# Swapping residues in a minibinder for a two component regulator propeller

The target was a two component regulator propeller from the FCB group, possibly one domain of a larger protein.

Target sequence: MVNSIAIDGSGNKWFGTYRGGLAKFDGTNWTAYYTENSGLPNDYIYSIAIDGSGNKWIGTKGGLAKFDNKSWTVYKSANSGLLDDTVLSIAIDGSGNKWIGTYSGGLEVYKEGGVVSVK

Starting minibinder: MSDFKLLIFKEVADAARARAEFQRDALENEEPGMMIANVRQPDGTIQAIMGYYNGDEESEERLDELFERIAEEYGEEPEPVDLDEWLEEQ

Predicted starting complex, target first:
């Protein structure tokens, strides 16, 4: 089951699934990313957004992940300003800021250097 | 086929809040198989598509009530959308 879809600048479709991690379809081939084969922090994917540099921002039950097609960076409440590890939504504004909604928290904004709360 | 709606937000923050509310509702009601996409438009507005592609009648009624609350809060009426057509146009 698919919870989120995003389309990158090359036309690839990225699918976030309920329990199956992240899938990419390039028009011909499927590539799967899940906790056991990648840096993805959790296989429950709720949201995907793609920034202007082509990075995939993935909201999961186990934190927020950034994937640049090579490396994974993971943000959790233990190592960032993220208020809740269950990241339900990601939206990217025209300045590149990531607006993040979590399950139990309010809206947060990722700016360079970490996640901050918005009041 | 599920009932998908297109919503347009003037502010990114509102799109993020509405999407989080939608996903929270889905999790609390155990409704897997939801589809959500956010697309920035050239005029700065945000298109969001929300719905259930595996929903039953109770899920669709709850979703309609949620969309009514979102429309009241943000002032935009949801419009029906064919998800497959939308994906092909992207």

All structures and effects here were computed rather than measured, with each effect coming from a comparison of predicted interfaces.

## 1. A16->F/L87->E

The binder's A16, in helix 1, lay against target W99 and made a backbone hydrogen bond with target S89. Its L87, in helix 3, rested on target I5. The pair was predicted to be very harmful, and the starting design remained the parent. The model could not place the variant reliably. A bulky ring may have crowded the helix, or a charge may have been unwelcome beside I5.

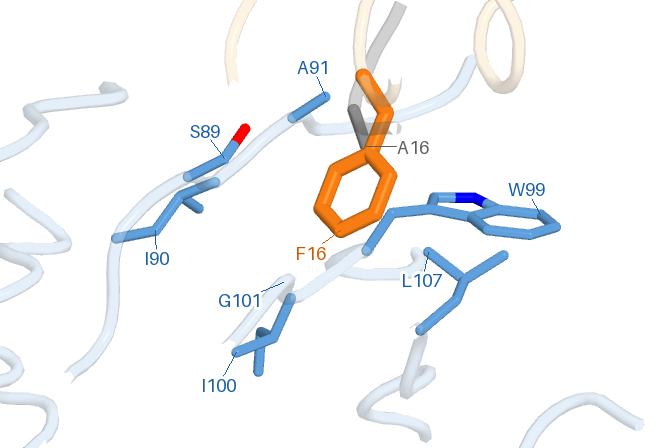
The A16->F swap near target S89, W99 and L107, with the old side chain gray, the new one orange and target residues blue. Each close-up shows one of several predicted models, with close polar atoms joined by dashes; the text goes by what most predictions agree on, which may be fewer bonds.

## 2. A20->G/I36->T

In helix 1, A20 touched target G101, while I36 in strand 2 hydrogen-bonded to target N3, S4 and I5. These swaps were predicted to be harmless but brought no gain, so the parent stayed. G20 and T36 only grazed the target. Binder A37 picked up a backbone bond with target I5, perhaps offsetting the lost strand pairing.

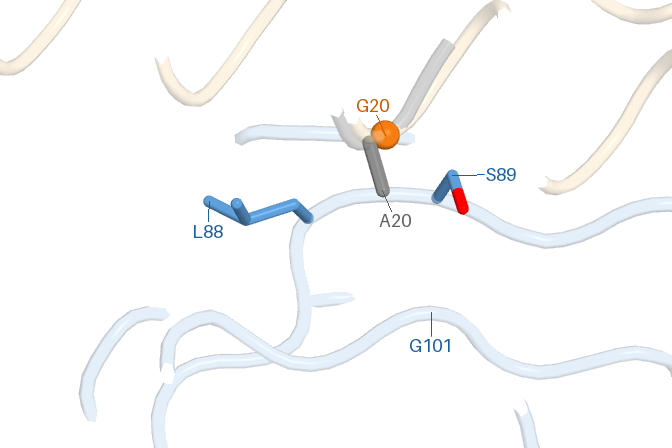
The A20->G swap beside target L88, S89 and G101.

## 3. R24->K/M34->A

R24 in helix 1 leaned on target Y103 and bonded to the backbone there and at T102. M34 in strand 2 just brushed target V2 and N3. The design was about as likely to bind as the parent, by the model, and was not kept. K24 preserved the Y103 contacts, suggesting that another long, basic side chain could serve. A34 was as marginal as the methionine.

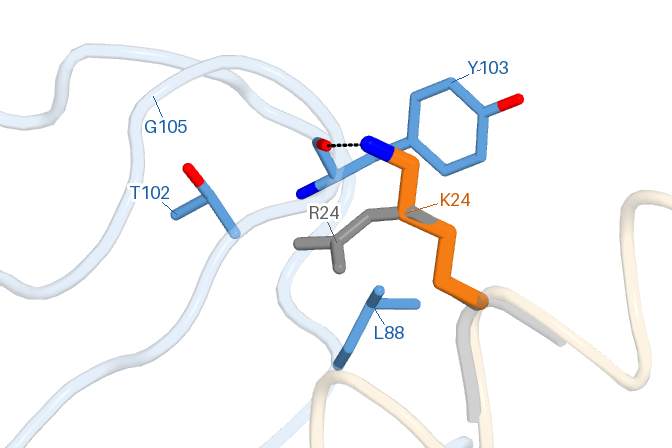
The R24->K swap near target T102 and Y103.

## 4. A20->G/N54->R

Again the binder's A20 was trimmed from its place against target G101, this time alongside N54, a loop residue without lasting target contact. Binding was expected to be essentially unchanged, and the parent was retained. G20 skimmed target L88 and S89, and R54 found no partner. The alanine's methyl group apparently contributed little.

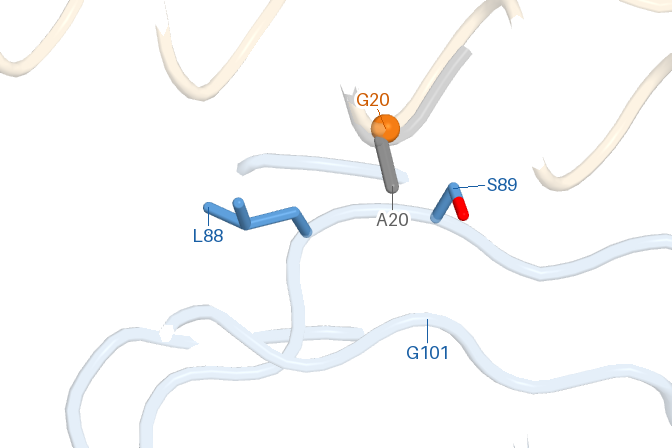
The A20->G swap with target L88, S89 and G101.

## 5. A20->D/L27->I

Both sites were in helix 1, with A20 facing target G101 and L27 lying against target Y46 and Y103. This design was predicted to bind worse and was dropped. D20 made only glancing contacts, and I27 traded Y103 for target L88. Binder A16 also lost its hold on target S89 and W99. A carboxylate near L88 may have been costly to strip of water, although the branched isoleucine could also have disturbed the helix.

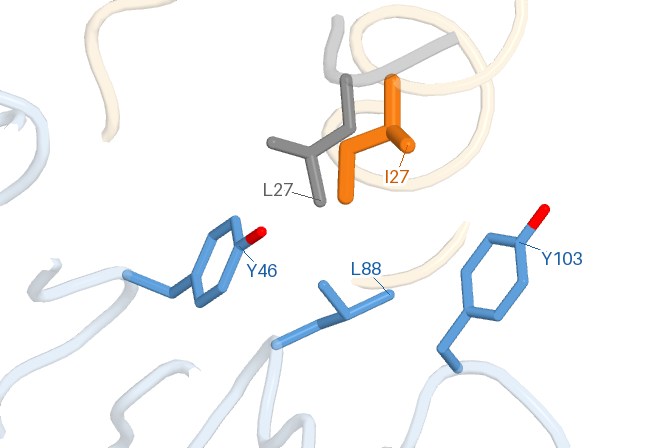
The L27->I swap among target Y46, L88 and Y103.

## 6. V12->P/M35->I

V12, early in helix 1, sat against target A91, I92, D93 and W99. M35 in strand 2 covered target V2 and I5. The swaps were expected neither to help nor to hurt, leaving the parent in place. P12 kept I92 and D93, while I35 hardly reached the target. New contacts from binder W86 and L87 to target I7 and K13, respectively, may have compensated.

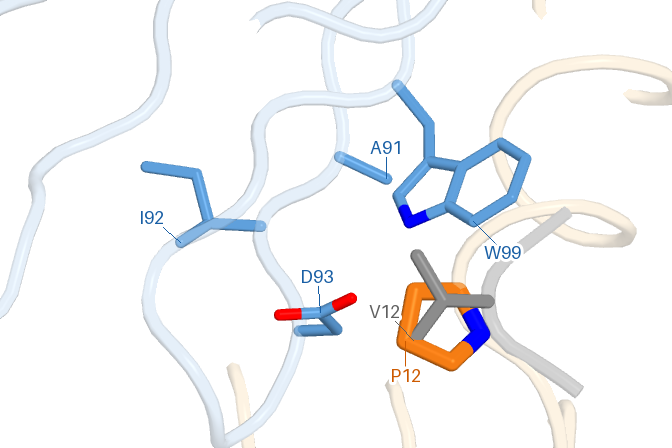
The V12->P swap near target A91, I92, D93 and W99.

## 7. V12->P/A20->L

The same V12, against target A91 to D93 and W99, was now swapped together with A20, which touched target G101. The model predicted better binding, and this design became the parent. P12 again held I92 and D93, while L20 spread across target L88, G101, T102 and G106. Glycines leave room that a larger nonpolar side chain can fill. That offered a plausible reason for the gain, though the leucine was never tested alone.

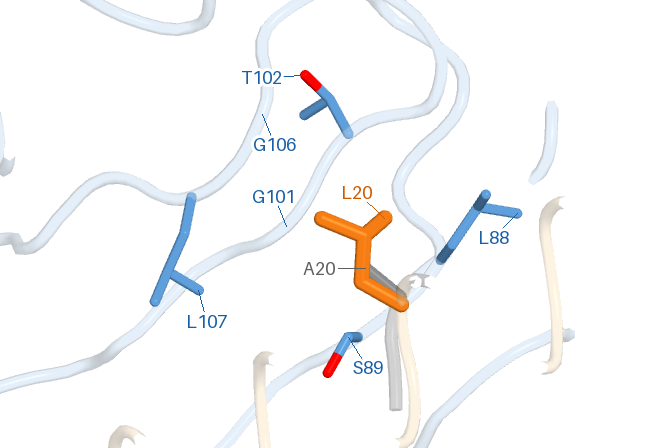
The A20->L swap among target L88, G101, T102 and G106.

## 8. R17->I/L87->Q

The binder's R17, in helix 1, lay along target L107, and its L87 touched target I5 and K13. Replacing both made the design far less likely to bind, by the model, and it was discarded. No trustworthy arrangement of the complex emerged. As in design 1, a polar residue had replaced L87, hinting that its nonpolar contact mattered, but the swap at 17 could also have been responsible.

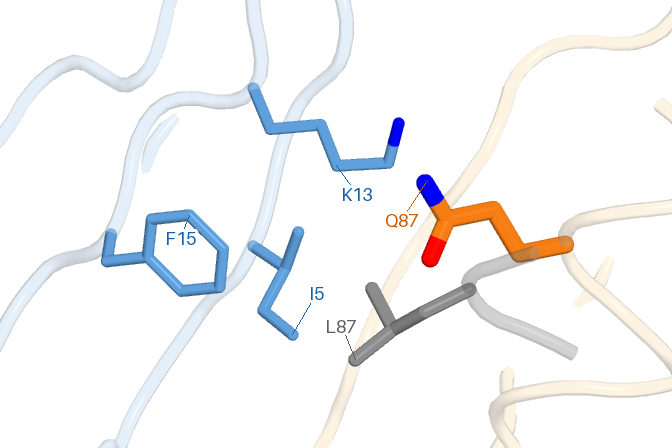
The L87->Q swap, overlaid on the parent's pose, near target I5, K13 and F15.

## 9. E28->W

E28 in helix 1 touched target Y103 and hydrogen-bonded to it. This single swap was expected to hurt, so E28 stayed. The tryptophan made only faint contact with Y103. Glutamate probably suited this spot because it could reach the tyrosine and accept a hydrogen bond, which the rigid indole did not replace.

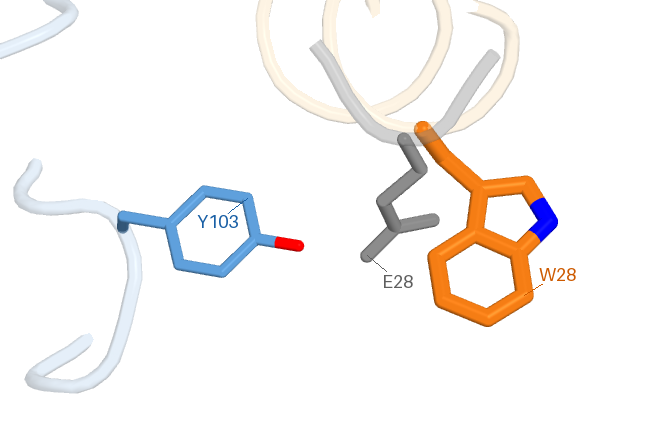
The E28->W swap beside target Y103.

## 10. I36->L/Q90->D

In this parent, I36 of strand 2 only skimmed target N3, S4 and I5, while the binder's last residue, Q90, rested on target I7. The pair was predicted to be harmful and was not carried forward. L36 formed backbone bonds with N3 and I5, but D90 lost its grip on the target. A shorter, charged side chain may have suited I7 poorly, and the added strand bonds were evidently no guarantee of a gain.

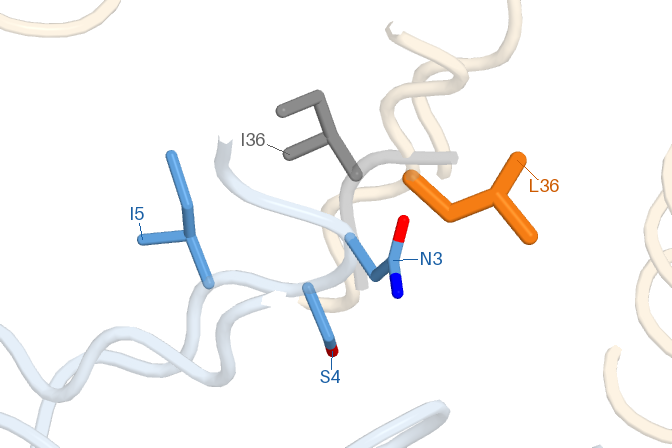
The I36->L swap along target N3, S4 and I5.

## 11. P12->L/A13->W

These neighbors in helix 1 met target I92 and D93 (from P12) and target W99 (from A13). Worse binding was predicted when both grew, and the parent stood. L12 added target A91 and W13 still touched W99, but binder R40 lost its bond to the target's I92 backbone. The extra bulk may have shifted this end of the interface.

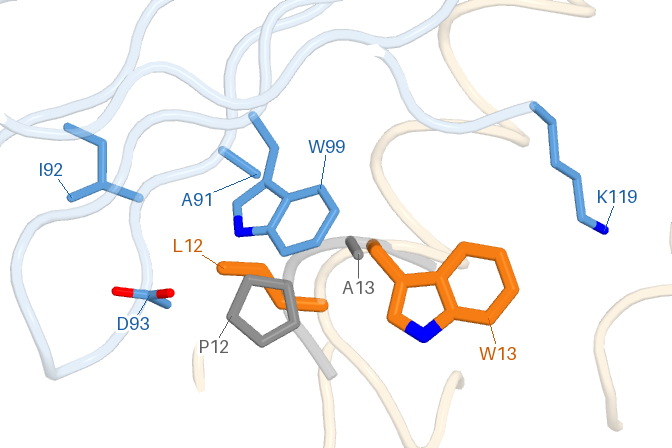
The P12->L/A13->W swaps near target A91, I92, D93 and W99.

## 12. Q23->M/M34->A

Q23 in helix 1 bonded to the backbone of target Y46 and touched target L88. M34 remained on the fringe, by target V2 and N3. The swaps were predicted to be harmless, with no advantage over the parent, which was kept. M23 lay against Y46 and L88, so nonpolar contact seemed able to stand in for the hydrogen bond. A34 again made little contact.

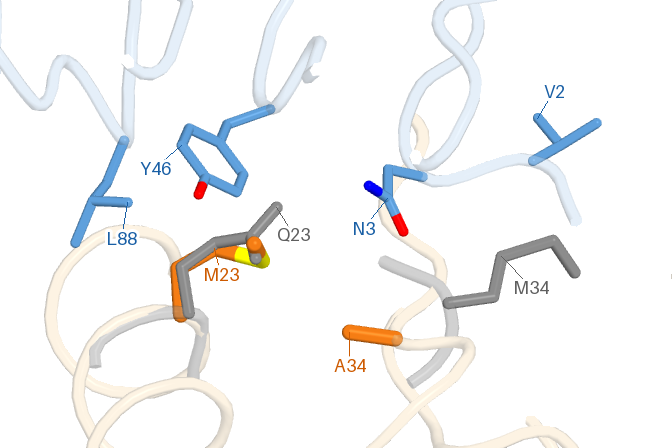
The Q23->M/M34->A swaps with target V2, N3, Y46 and L88.

## 13. L27->A/N38->L

The binder's L27 nestled among target Y46, L88 and Y103, and N38 in strand 2 lightly touched target I5 and I90. By the model, this design was less likely to bind, and it was set aside. A27 reached only Y103, while L38 gained no firm contact. Shrinking residue 27 probably uncovered a nonpolar patch, though leucine at 38 also removed a side chain capable of hydrogen bonding.

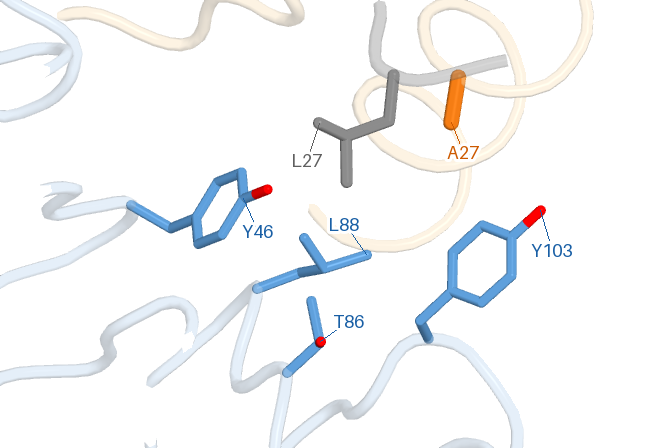
The L27->A swap among target Y46, L88 and Y103.

## 14. R19->M

R19 in helix 1 hydrogen-bonded to target S4, S47 and the Y46 backbone, and lay against S47 and S89. The swap was predicted to be helpful, and this design became the new parent. M19 kept only the S89 contact, but binder A16, M35 and I36 gained contacts with target W99, N3 and S47, respectively. Arginine's bonds may not have repaid the cost of burying its charge, and the slimmer methionine may have let its neighbors settle closer.

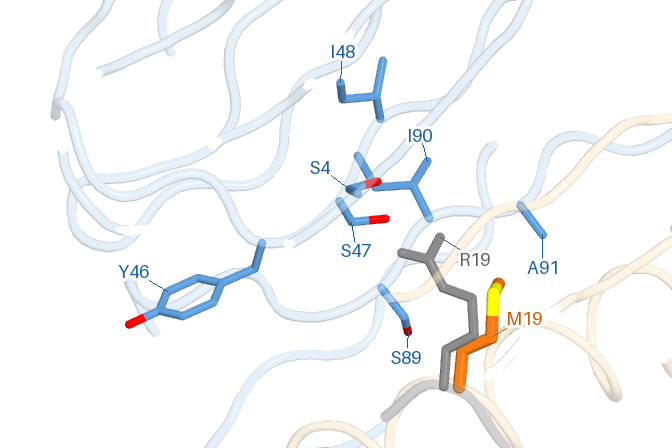
The R19->M swap near target S4, Y46, S47 and S89.

## 15. P12->H/L87->D

P12 sat against target I92 and D93, and binder L87 against target I5 and K13. Together the swaps were expected to hurt, and neither was kept. H12 added a bond to the I92 backbone, and D87 formed a salt bridge with K13 but left I5. Binder M35 also lost its side-chain contacts with target V2, N3 and I5. The new polar bonds may have been worth less than the nonpolar cover given up.

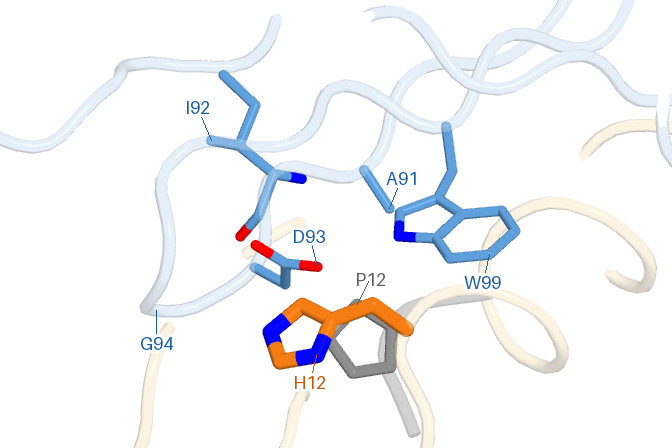
The P12->H swap near target I92, D93 and W99.

## 16. A16->L/R17->Y

In helix 1, A16 touched target W99 and bonded through the backbone with target S89, while R17 lay on target L107. The design was predicted to bind worse than the parent and was dropped. L16 met a broad patch including target I90, W99 and G101, and Y17 kept L107. Further along, however, binder L20, L27 and E28 lost target T102, Y46 and Y103, respectively. The larger side chains may have levered the helix out of position.

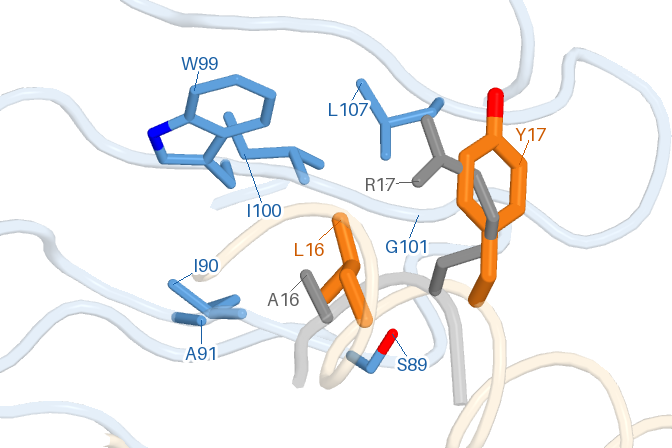
The A16->L/R17->Y swaps near target S89, W99, G101 and L107.

## 17. P32->Y/N38->Q

The loop residue P32 only brushed target M1, and N38 in strand 2 bonded to the backbone of target I48. The model made this design more likely to bind, and it took over as the parent. Y32 had no consistent target contact. Q38 kept the I48 bond, added one to the target's I90 backbone and paired its own backbone with target I5. The longer amide plausibly bridged these sites better, although an indirect effect of Y32 could not be excluded.

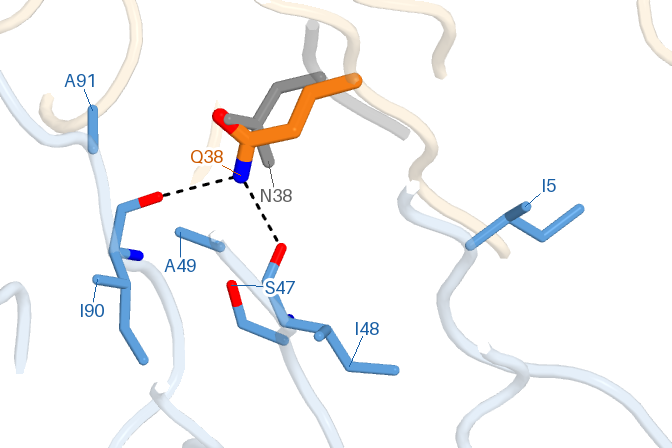
The N38->Q swap among target I5, I48 and I90.

## 18. R24->Y

The binder's R24 rested on target L88 and Y103 and bonded to the Y103 backbone. Tyrosine was expected to make no real difference, so the arginine stayed. Y24 kept both side-chain contacts and bonded to the target's T102 backbone instead, while binder L20, L27 and E28 lost some contact. A positive charge did not appear essential here.

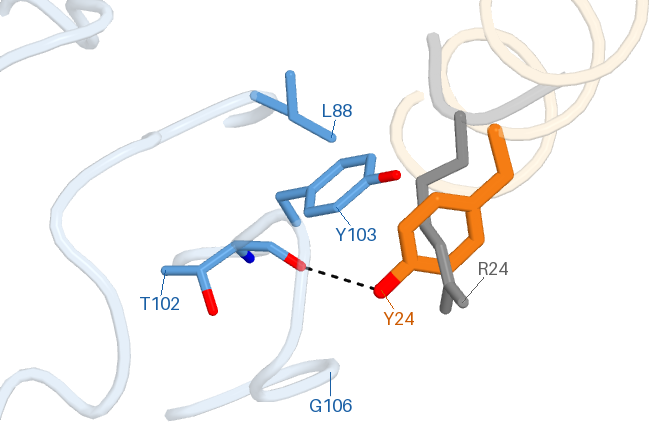
The R24->Y swap near target L88, T102 and Y103.

## What the predictions favored

The best design was design 17, carrying V12->P/R19->M/A20->L/P32->Y/N38->Q. It was predicted to bind far better than the start, with a confidently modelled interface.

Final sequence: MSDFKLLIFKEPADAARAMLEFQRDALENEEYGMMIAQVRQPDGTIQAIMGYYNGDEESEERLDELFERIAEEYGEEPEPVDLDEWLEEQ

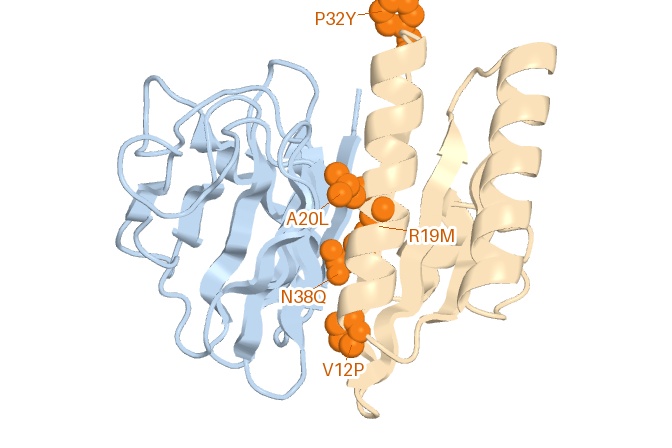
The whole final complex, with the target pale blue, the binder pale orange and side chains that differ from the start as orange spheres.

Helix 1 carried much of the interface, running from target I92 and W99 to Y46, L88 and Y103. The predictions favored compact residues at binder positions 12, 13 and 16, leucines at 20 and 27 around target L88, and glutamate over tryptophan at 28. Methionine was preferred to arginine at 19, the only gain traced to a single swap. Positions 23, 24 and 34 tolerated the alternatives tried.

Strand 2 supplied backbone pairing with target N3 and I5, and the favored design had glutamine at 38 reaching the target's I48 and I90 backbones. In helix 3, the predictions favored keeping L87 against target I5, since every design with a polar residue there fared worse.

The changes to avoid, by the model, were bulk at binder positions 12, 13 and 16, aspartate at 20 or 90, alanine or isoleucine at 27, and polar side chains at 87, with the caution that each was tested only alongside another swap.